User: My target is an XRE family transcriptional regulator from Alphaproteobacteria: MNFEQKEALARTRKSDPEAIRARLKAARVVVGLGQKEFAEAVQVKQTTYNSQEIKGRPSLEVIRYLHTNHRIDANFILFGDFVQLPGDIQTALFEALSSHD

My starting design is this nanobody: DVQLVESGGGSVQAGGSLRLSCAASGKLSNLRQVGWFRQAPGKEREGVAAGIIRLGTFYYADSVKGRFTVSLDNAENTVYLQMNSLKPEDTALYYCAAAKRYRGYVPDPSNYAYWGQGTQVTVSS

The predicted pose of the binder on its target:
Amino acid sequence: MNFEQKEALARTRKSDPEAIRARLKAARVVVGLGQKEFAEAVQVKQTTYNSQEIKGRPSLEVIRYLHTNHRIDANFILFGDFVQLPGDIQTALFEALSSHD
Amino acid sequence: DVQLVESGGGSVQAGGSLRLSCAASGKLSNLRQVGWFRQAPGKEREGVAAGIIRLGTFYYADSVKGRFTVSLDNAENTVYLQMNSLKPEDTALYYCAAAKRYRGYVPDPSNYAYWGQGTQVTVSS
Repeated sequence: MNFEQKEALARTRKSDPEAIRARLKAARVVVGLGQKEFAEAVQVKQTTYNSQEIKGRPSLEVIRYLHTNHRIDANFILFGDFVQLPGDIQTALFEALSSHD
Repeated sequence: DVQLVESGGGSVQAGGSLRLSCAASGKLSNLRQVGWFRQAPGKEREGVAAGIIRLGTFYYADSVKGRFTVSLDNAENTVYLQMNSLKPEDTALYYCAAAKRYRGYVPDPSNYAYWGQGTQVTVSS
């Protein structure tokens, strides 16, 4: 996958709700958590987290958790930047964003 | 396709130990999620221990925490379940399962496409 294909998949520089939702879901999935279990790990109510994910509006707690525990930073979640991510995490996130089975 | 073959099941007295093996037909590095599931007669299949291979850490059901441990052997393409301090309640058919994609919650059996045939574990009091 070349750089332009990666930017398209991550929706780099797109911050609409759908782009943020896709990246946030990808981050949660690559760490092996469902919405309930992710909410518990971040220490927020499940219904609150579900709303944040659906609306593409993650709270600071969600963003901090992903950065601190999984090295998935705010620039990826909010803006789709990816060059700063560790290589294995970047690969996993692109696989999760891909529609291929 | 991935073929998974469990072995190591058997009968043991309460307090004993067993190690289950799950041999994969391909490289473990081609998988994303792996887990051990069990089903006792008349009960639903439940996740026992499962994880994201890249992370190398595993979820454990509350009923087995501190007693069961998963390990990976990438050279032998094998996943192990070490079961210590076995109880009669651990009696079940144990399945190895795997996914080639990130699917989400690791102990959820619906997130796995590849399953072994199972190995029986029987714990007598």

How does it sit on the target?

Model: The structures and outcomes here come from comparing computed models, not from measurement. Numbering is sequential along each chain, without an antibody scheme.

The nanobody covers two patches. At a target loop, its CDR3 residue Val106 forms a backbone-to-backbone hydrogen bond with Gly32, which Ile52 of CDR2 also touches. Binder Tyr105 lies along target Leu33, Gly34 and Glu37, and binder Leu55 meets the nearby Val31.

On the target's helices, binder Tyr102 rests against Val30, Ala92 and Glu95. Binder Arg32 and Arg54 form salt bridges with target Glu95 and Asp88, respectively.

User: What does Tyr102Asp/Gly104Ala do?

Model: It makes a far poorer predicted binder, with no reliable placement on the target. Aspartate replaces a packed ring with a negative charge near target Glu95, while alanine adds bulk where CDR3 skims target Val29, Gly32 and Leu33. Either could be costly. The starting design remains the running best.

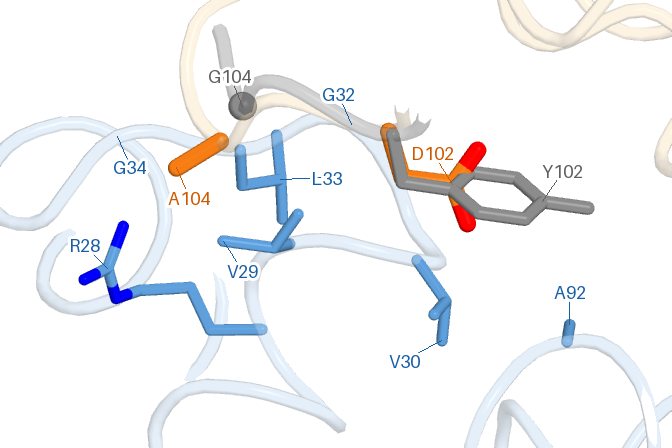
Tyr102Asp/Gly104Ala overlaid on the earlier pose near target Val30, Gly32 and Ala92, with old side chains gray, new ones orange and target residues blue. Each close-up shows one of several predicted models, with close polar atoms joined by dashes; only those that persist from model to model count as bonds in the text.

User: And Ile53Val/Phe58Ile?

Model: This variant is a better predicted binder and becomes the running best. Neither CDR2 position keeps a consistent target contact, before or after. Elsewhere, binder Arg54 gains a salt bridge to target Glu95 and contact with Thr91, binder Arg32 adds packing against Glu95, and binder Leu55 leaves target Val31. The smaller side chains may let CDR2 settle differently.

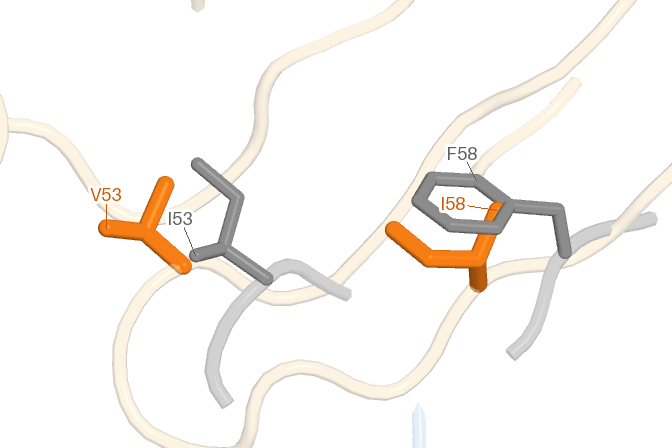
Ile53Val/Phe58Ile, with no target residue close enough to draw.

User: Building on that, what about Asn30Asp/Ile52Leu?

Model: The result is a far poorer predicted binder. Binder Asn30, in CDR1, has no lasting contact, while Ile52 sits against target Val30 and Gly32. One mutation adds charge and the other moves a side-chain branch, but without a dependable pose the contacts cannot explain the loss.

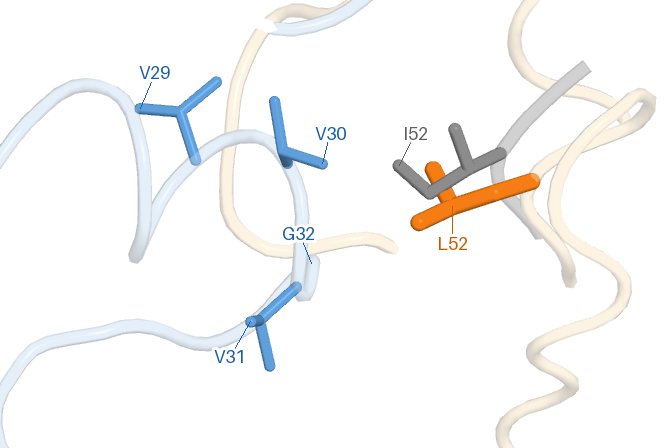
Ile52Leu beside target Val29, Val30, Val31 and Gly32.

User: How about Ile52Leu/Tyr105Asn?

Model: This too is a far poorer predicted binder, and its position is uncertain. Binder Tyr105 covers target Leu33 and Glu37, a surface that short, polar asparagine probably cannot span. The leucine's share is not isolated.

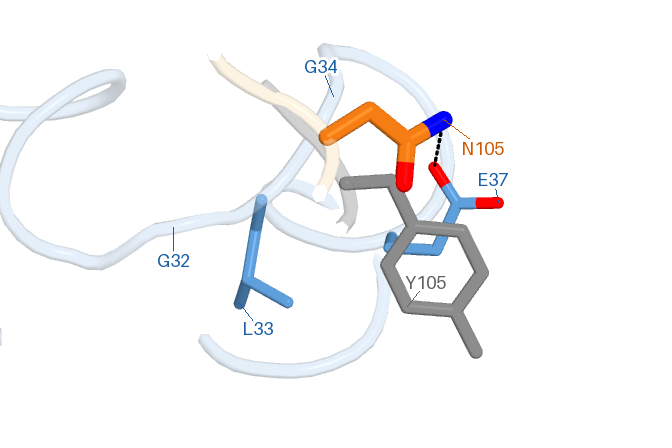
Tyr105Asn beside target Leu33, Gly34 and Glu37.

User: What happens with Ile52Ser/Gly104Pro?

Model: The pair gives a far poorer predicted binder that finds no clear seat. Serine removes much of the nonpolar surface facing target Val30 and Gly32. Proline restricts the CDR3 backbone where glycine grazes the target loop, so it may distort that approach.

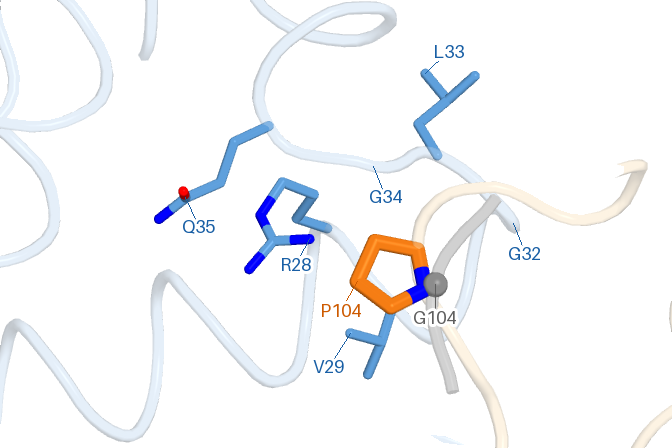
Gly104Pro overlaid on the earlier pose near target Val29, Gly32, Leu33 and Gly34.

User: And Leu55Tyr/Tyr102Gln?

Model: That is a far poorer predicted binder, lacking a trustworthy pose. In the running best, binder Leu55 lies against target Asp88 and Ile89, where tyrosine may fit badly. Binder Tyr102 touches target Val29, Val30, Ala92 and Ala96 and hydrogen-bonds to Glu95. Glutamine can form hydrogen bonds but lacks the ring's broad face.

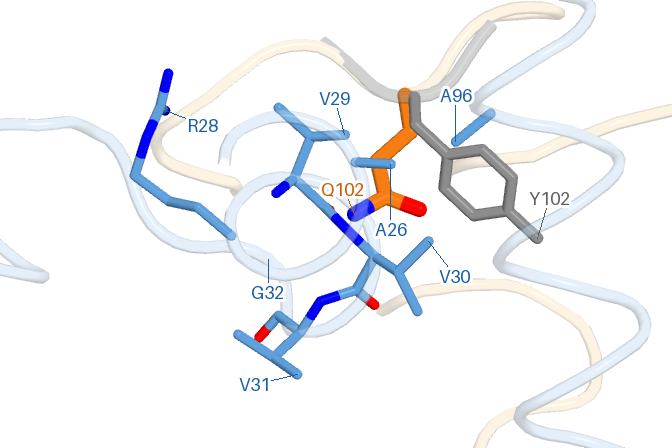
Tyr102Gln overlaid on the earlier pose near target Val29, Val30 and Ala96.

User: What about Arg101Asn/Tyr102Ile?

Model: A far poorer predicted binder results, with its docking unresolved. Binder Arg101, in CDR3, reaches the target's terminal His100 and Asp101, hydrogen-bonding to the His100 backbone. Asparagine is shorter and uncharged. Isoleucine keeps binder position 102 hydrophobic but cannot supply tyrosine's hydrogen bond to target Glu95.

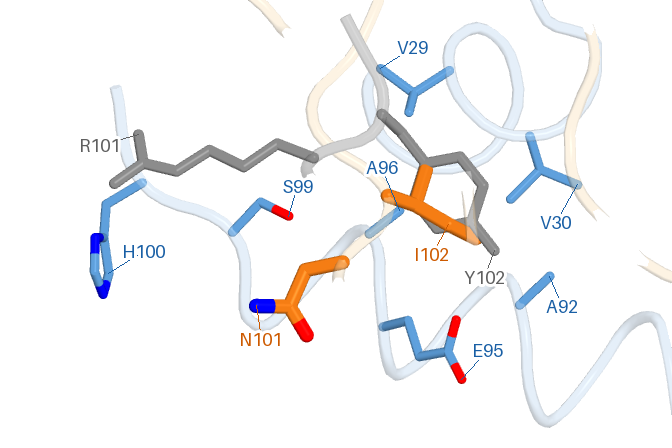
Arg101Asn/Tyr102Ile beside target Val30, Glu95 and His100.

User: How does Leu55Ala/Arg103Ser fare?

Model: It is a far poorer predicted binder, and no convincing complex emerges. Alanine probably falls short of target Asp88 and Ile89. Binder Arg103 only brushes target Val29, though losing its charge or its influence on CDR3 could also matter.

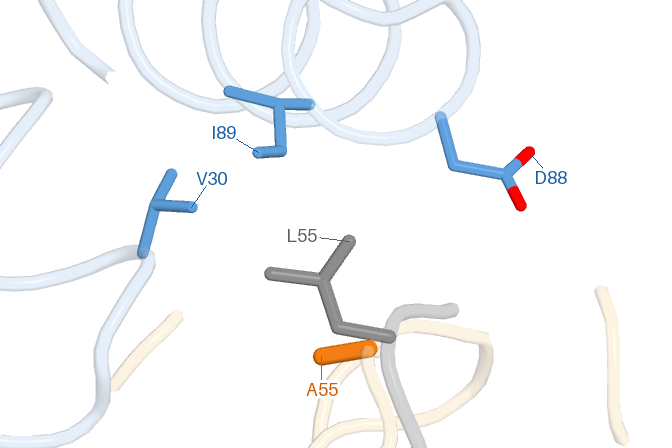
Leu55Ala overlaid on the earlier pose near target Val30, Asp88 and Ile89.

User: And Tyr102Leu/Val106Thr?

Model: These mutations yield a far poorer predicted binder with no settled orientation. Leucine lacks the ring and hydroxyl that meet the target's helices. Threonine could in principle keep the backbone bond to target Gly32, but it puts a polar group where valine makes nonpolar contact.

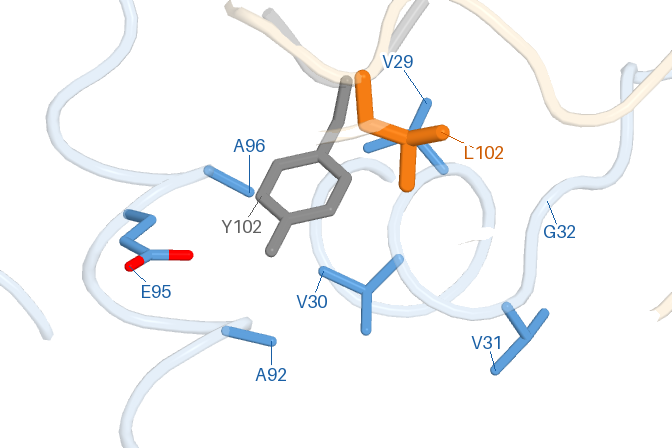
Tyr102Leu overlaid on the earlier pose near target Val30, Ala92 and Glu95.

User: What does Arg32Gly/Arg101Gln do?

Model: It produces a far poorer predicted binder that cannot be placed reliably. Glycine removes the CDR1 side chain that pairs with target Glu95, and glutamine removes a positive charge near target Asp101. Both plausibly suit this acidic surface less well.

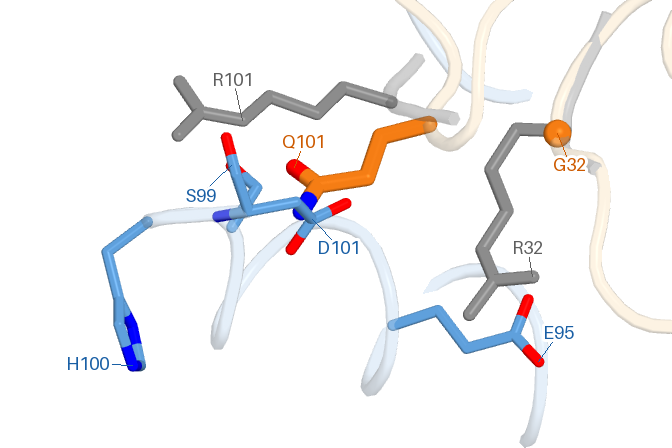
Arg32Gly/Arg101Gln overlaid on the earlier pose near target Glu95, His100 and Asp101.

User: What about Arg101Gln/Tyr105Arg?

Model: Again the variant is a far poorer predicted binder, its pose uncertain. Net charge is preserved, so charge alone seems insufficient. Glutamine may lose the hold on target His100 and Asp101. Arginine could pair with target Glu37, but may not replace the ring against Leu33.

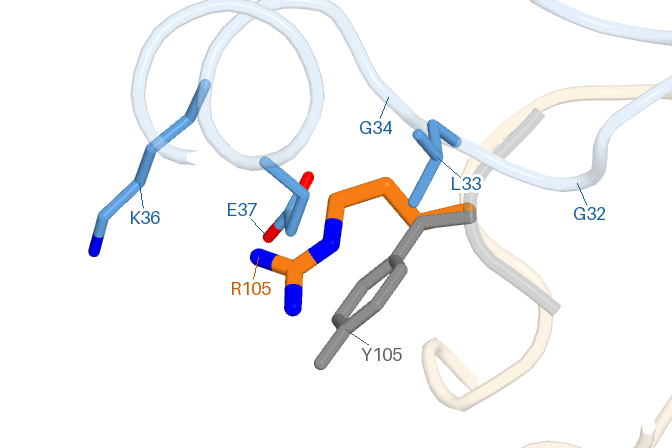
Tyr105Arg overlaid on the earlier pose near target Leu33, Lys36 and Glu37.

User: And Arg54His/Arg103Phe?

Model: This is a far poorer predicted binder, without a well-defined fit. Histidine, shorter and mostly neutral, is unlikely to keep binder Arg54's salt bridge to target Glu95. Phenylalanine removes another positive charge and brings a rigid ring near target Val29.

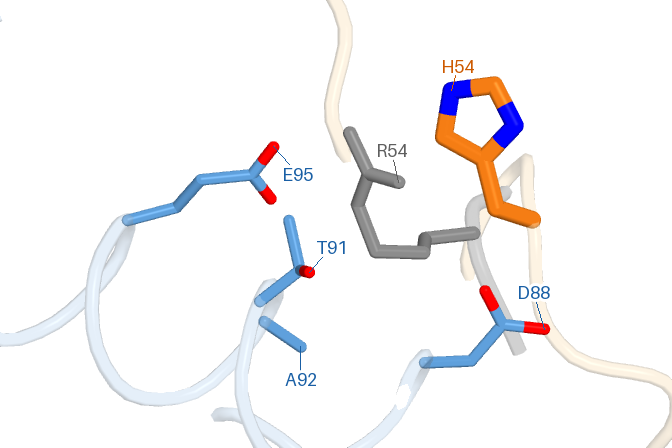
Arg54His overlaid on the earlier pose near target Thr91, Ala92 and Glu95.

User: How about Ile52Thr/Tyr102Trp?

Model: Together they make a far poorer predicted binder, and its placement is doubtful. Threonine adds polarity against target Val30 and Gly32. Tryptophan stays aromatic, but may be too large or wrongly shaped to repeat tyrosine's packing and its bond to target Glu95.

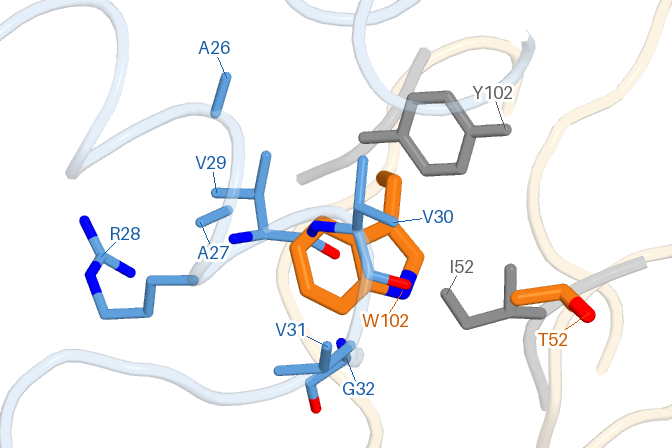
Ile52Thr/Tyr102Trp overlaid on the earlier pose near target Val29, Val30 and Gly32.

User: What happens with Ile52Leu/Pro107Leu?

Model: The variant is a far better predicted binder and becomes the running best. Binder residue 52 shifts from target Val30 to Val31 while keeping Gly32. Binder Tyr59 now hydrogen-bonds to the target's Val31 backbone and lies against Gly32 and Leu33, although binder Arg32 and Arg54 lose some helix packing.

Binder position 107 has no persistent contact either way, so replacing proline may act through CDR3's shape. Since Ile52Leu also appears in two much poorer variants, its value seems to depend on the accompanying mutation.

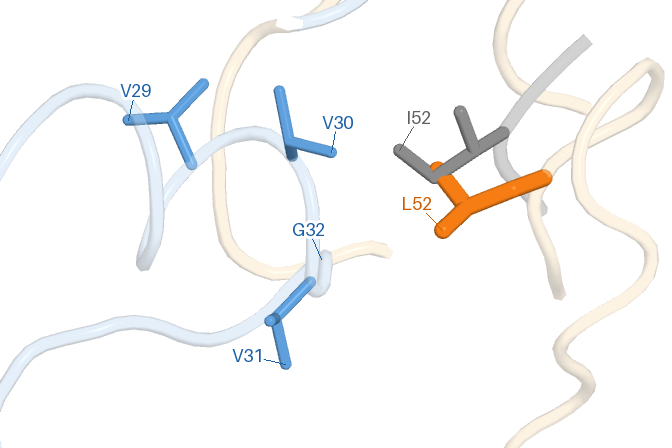
Ile52Leu beside target Val29, Val30, Val31 and Gly32.

User: From there, what does Arg101Tyr/Tyr102Val do?

Model: It gives a far poorer predicted binder. Binder Arg101 only grazes target Ser99, and its replacement finds no regular partner. Valine touches target Val29 instead of Ala92 and Glu95, and binder Leu52 loses target Gly32. Binder Arg32 regains packing on Glu95, apparently too little to compensate.

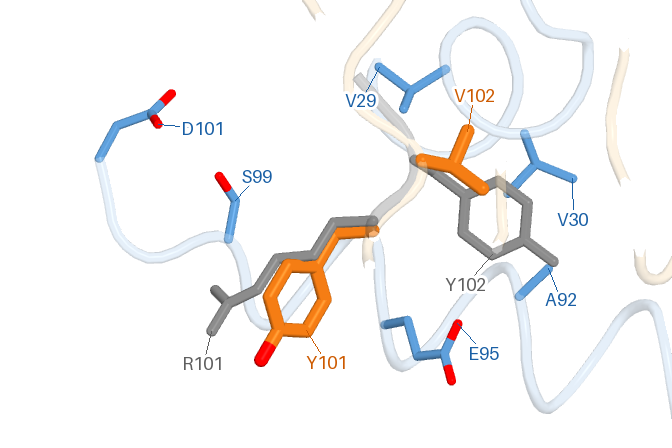
Arg101Tyr/Tyr102Val beside target Val29, Ala92, Glu95 and Ser99.

User: And Thr57Glu/Tyr102Leu?

Model: That variant is a far poorer predicted binder with no dependable pose. Glutamate adds charge where CDR2 lightly meets the target's nonpolar Val31, and leucine removes the ring against target Ala92 and Glu95. Either may contribute, and the running best stands.

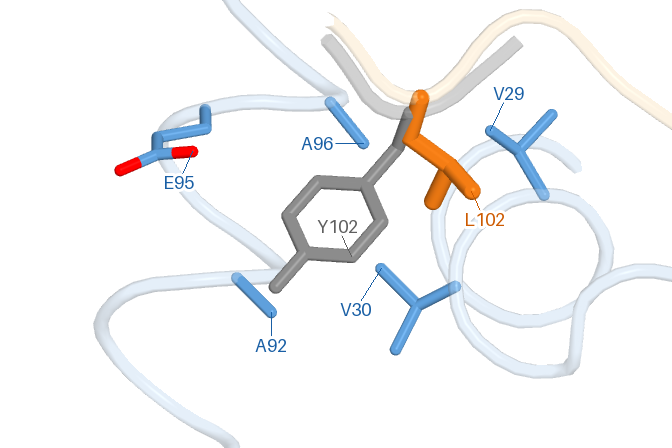
Tyr102Leu overlaid on the earlier pose near target Ala92, Glu95 and Ala96.

User: Which design is best overall?

Model: The one carrying Ile52Leu/Ile53Val/Phe58Ile/Pro107Leu, a far better predicted binder than the start, with a confidently modelled interface: DVQLVESGGGSVQAGGSLRLSCAASGKLSNLRQVGWFRQAPGKEREGVAAGLVRLGTIYYADSVKGRFTVSLDNAENTVYLQMNSLKPEDTALYYCAAAKRYRGYVLDPSNYAYWGQGTQVTVSS

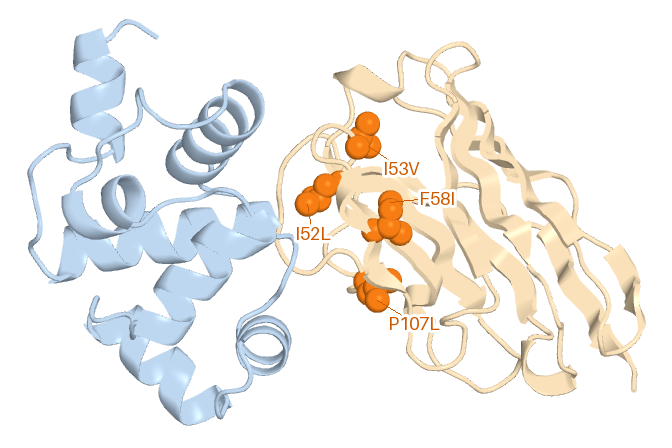
The whole final complex, target pale blue and binder pale orange, with side chains that differ from the start as orange spheres.

User: What does this target want from a binder?

Model: Around the target's Val31, Gly32 and Leu33, the predictions favor nonpolar and aromatic packing from binder Leu52, Tyr59, Tyr105 and Val106, with Tyr59 and Val106 hydrogen-bonding to the target backbone. Along the helix, they favor binder Leu55 against Asp88 and Ile89, Tyr102 against Ala92 and Glu95, and a positive Arg32 paired with Glu95. Binder Arg103 meets the target's acidic Asp101.

They disfavor variants that remove interface arginines, make binder position 52 polar, or replace Leu55, Gly104, Tyr105 or Tyr102, the last being the most widely tested. Mutations always come in pairs here, so each individual preference is an inference. The predicted gains combine conservative changes with changes outside the contact surface, leaving the interface tyrosines and arginines in place.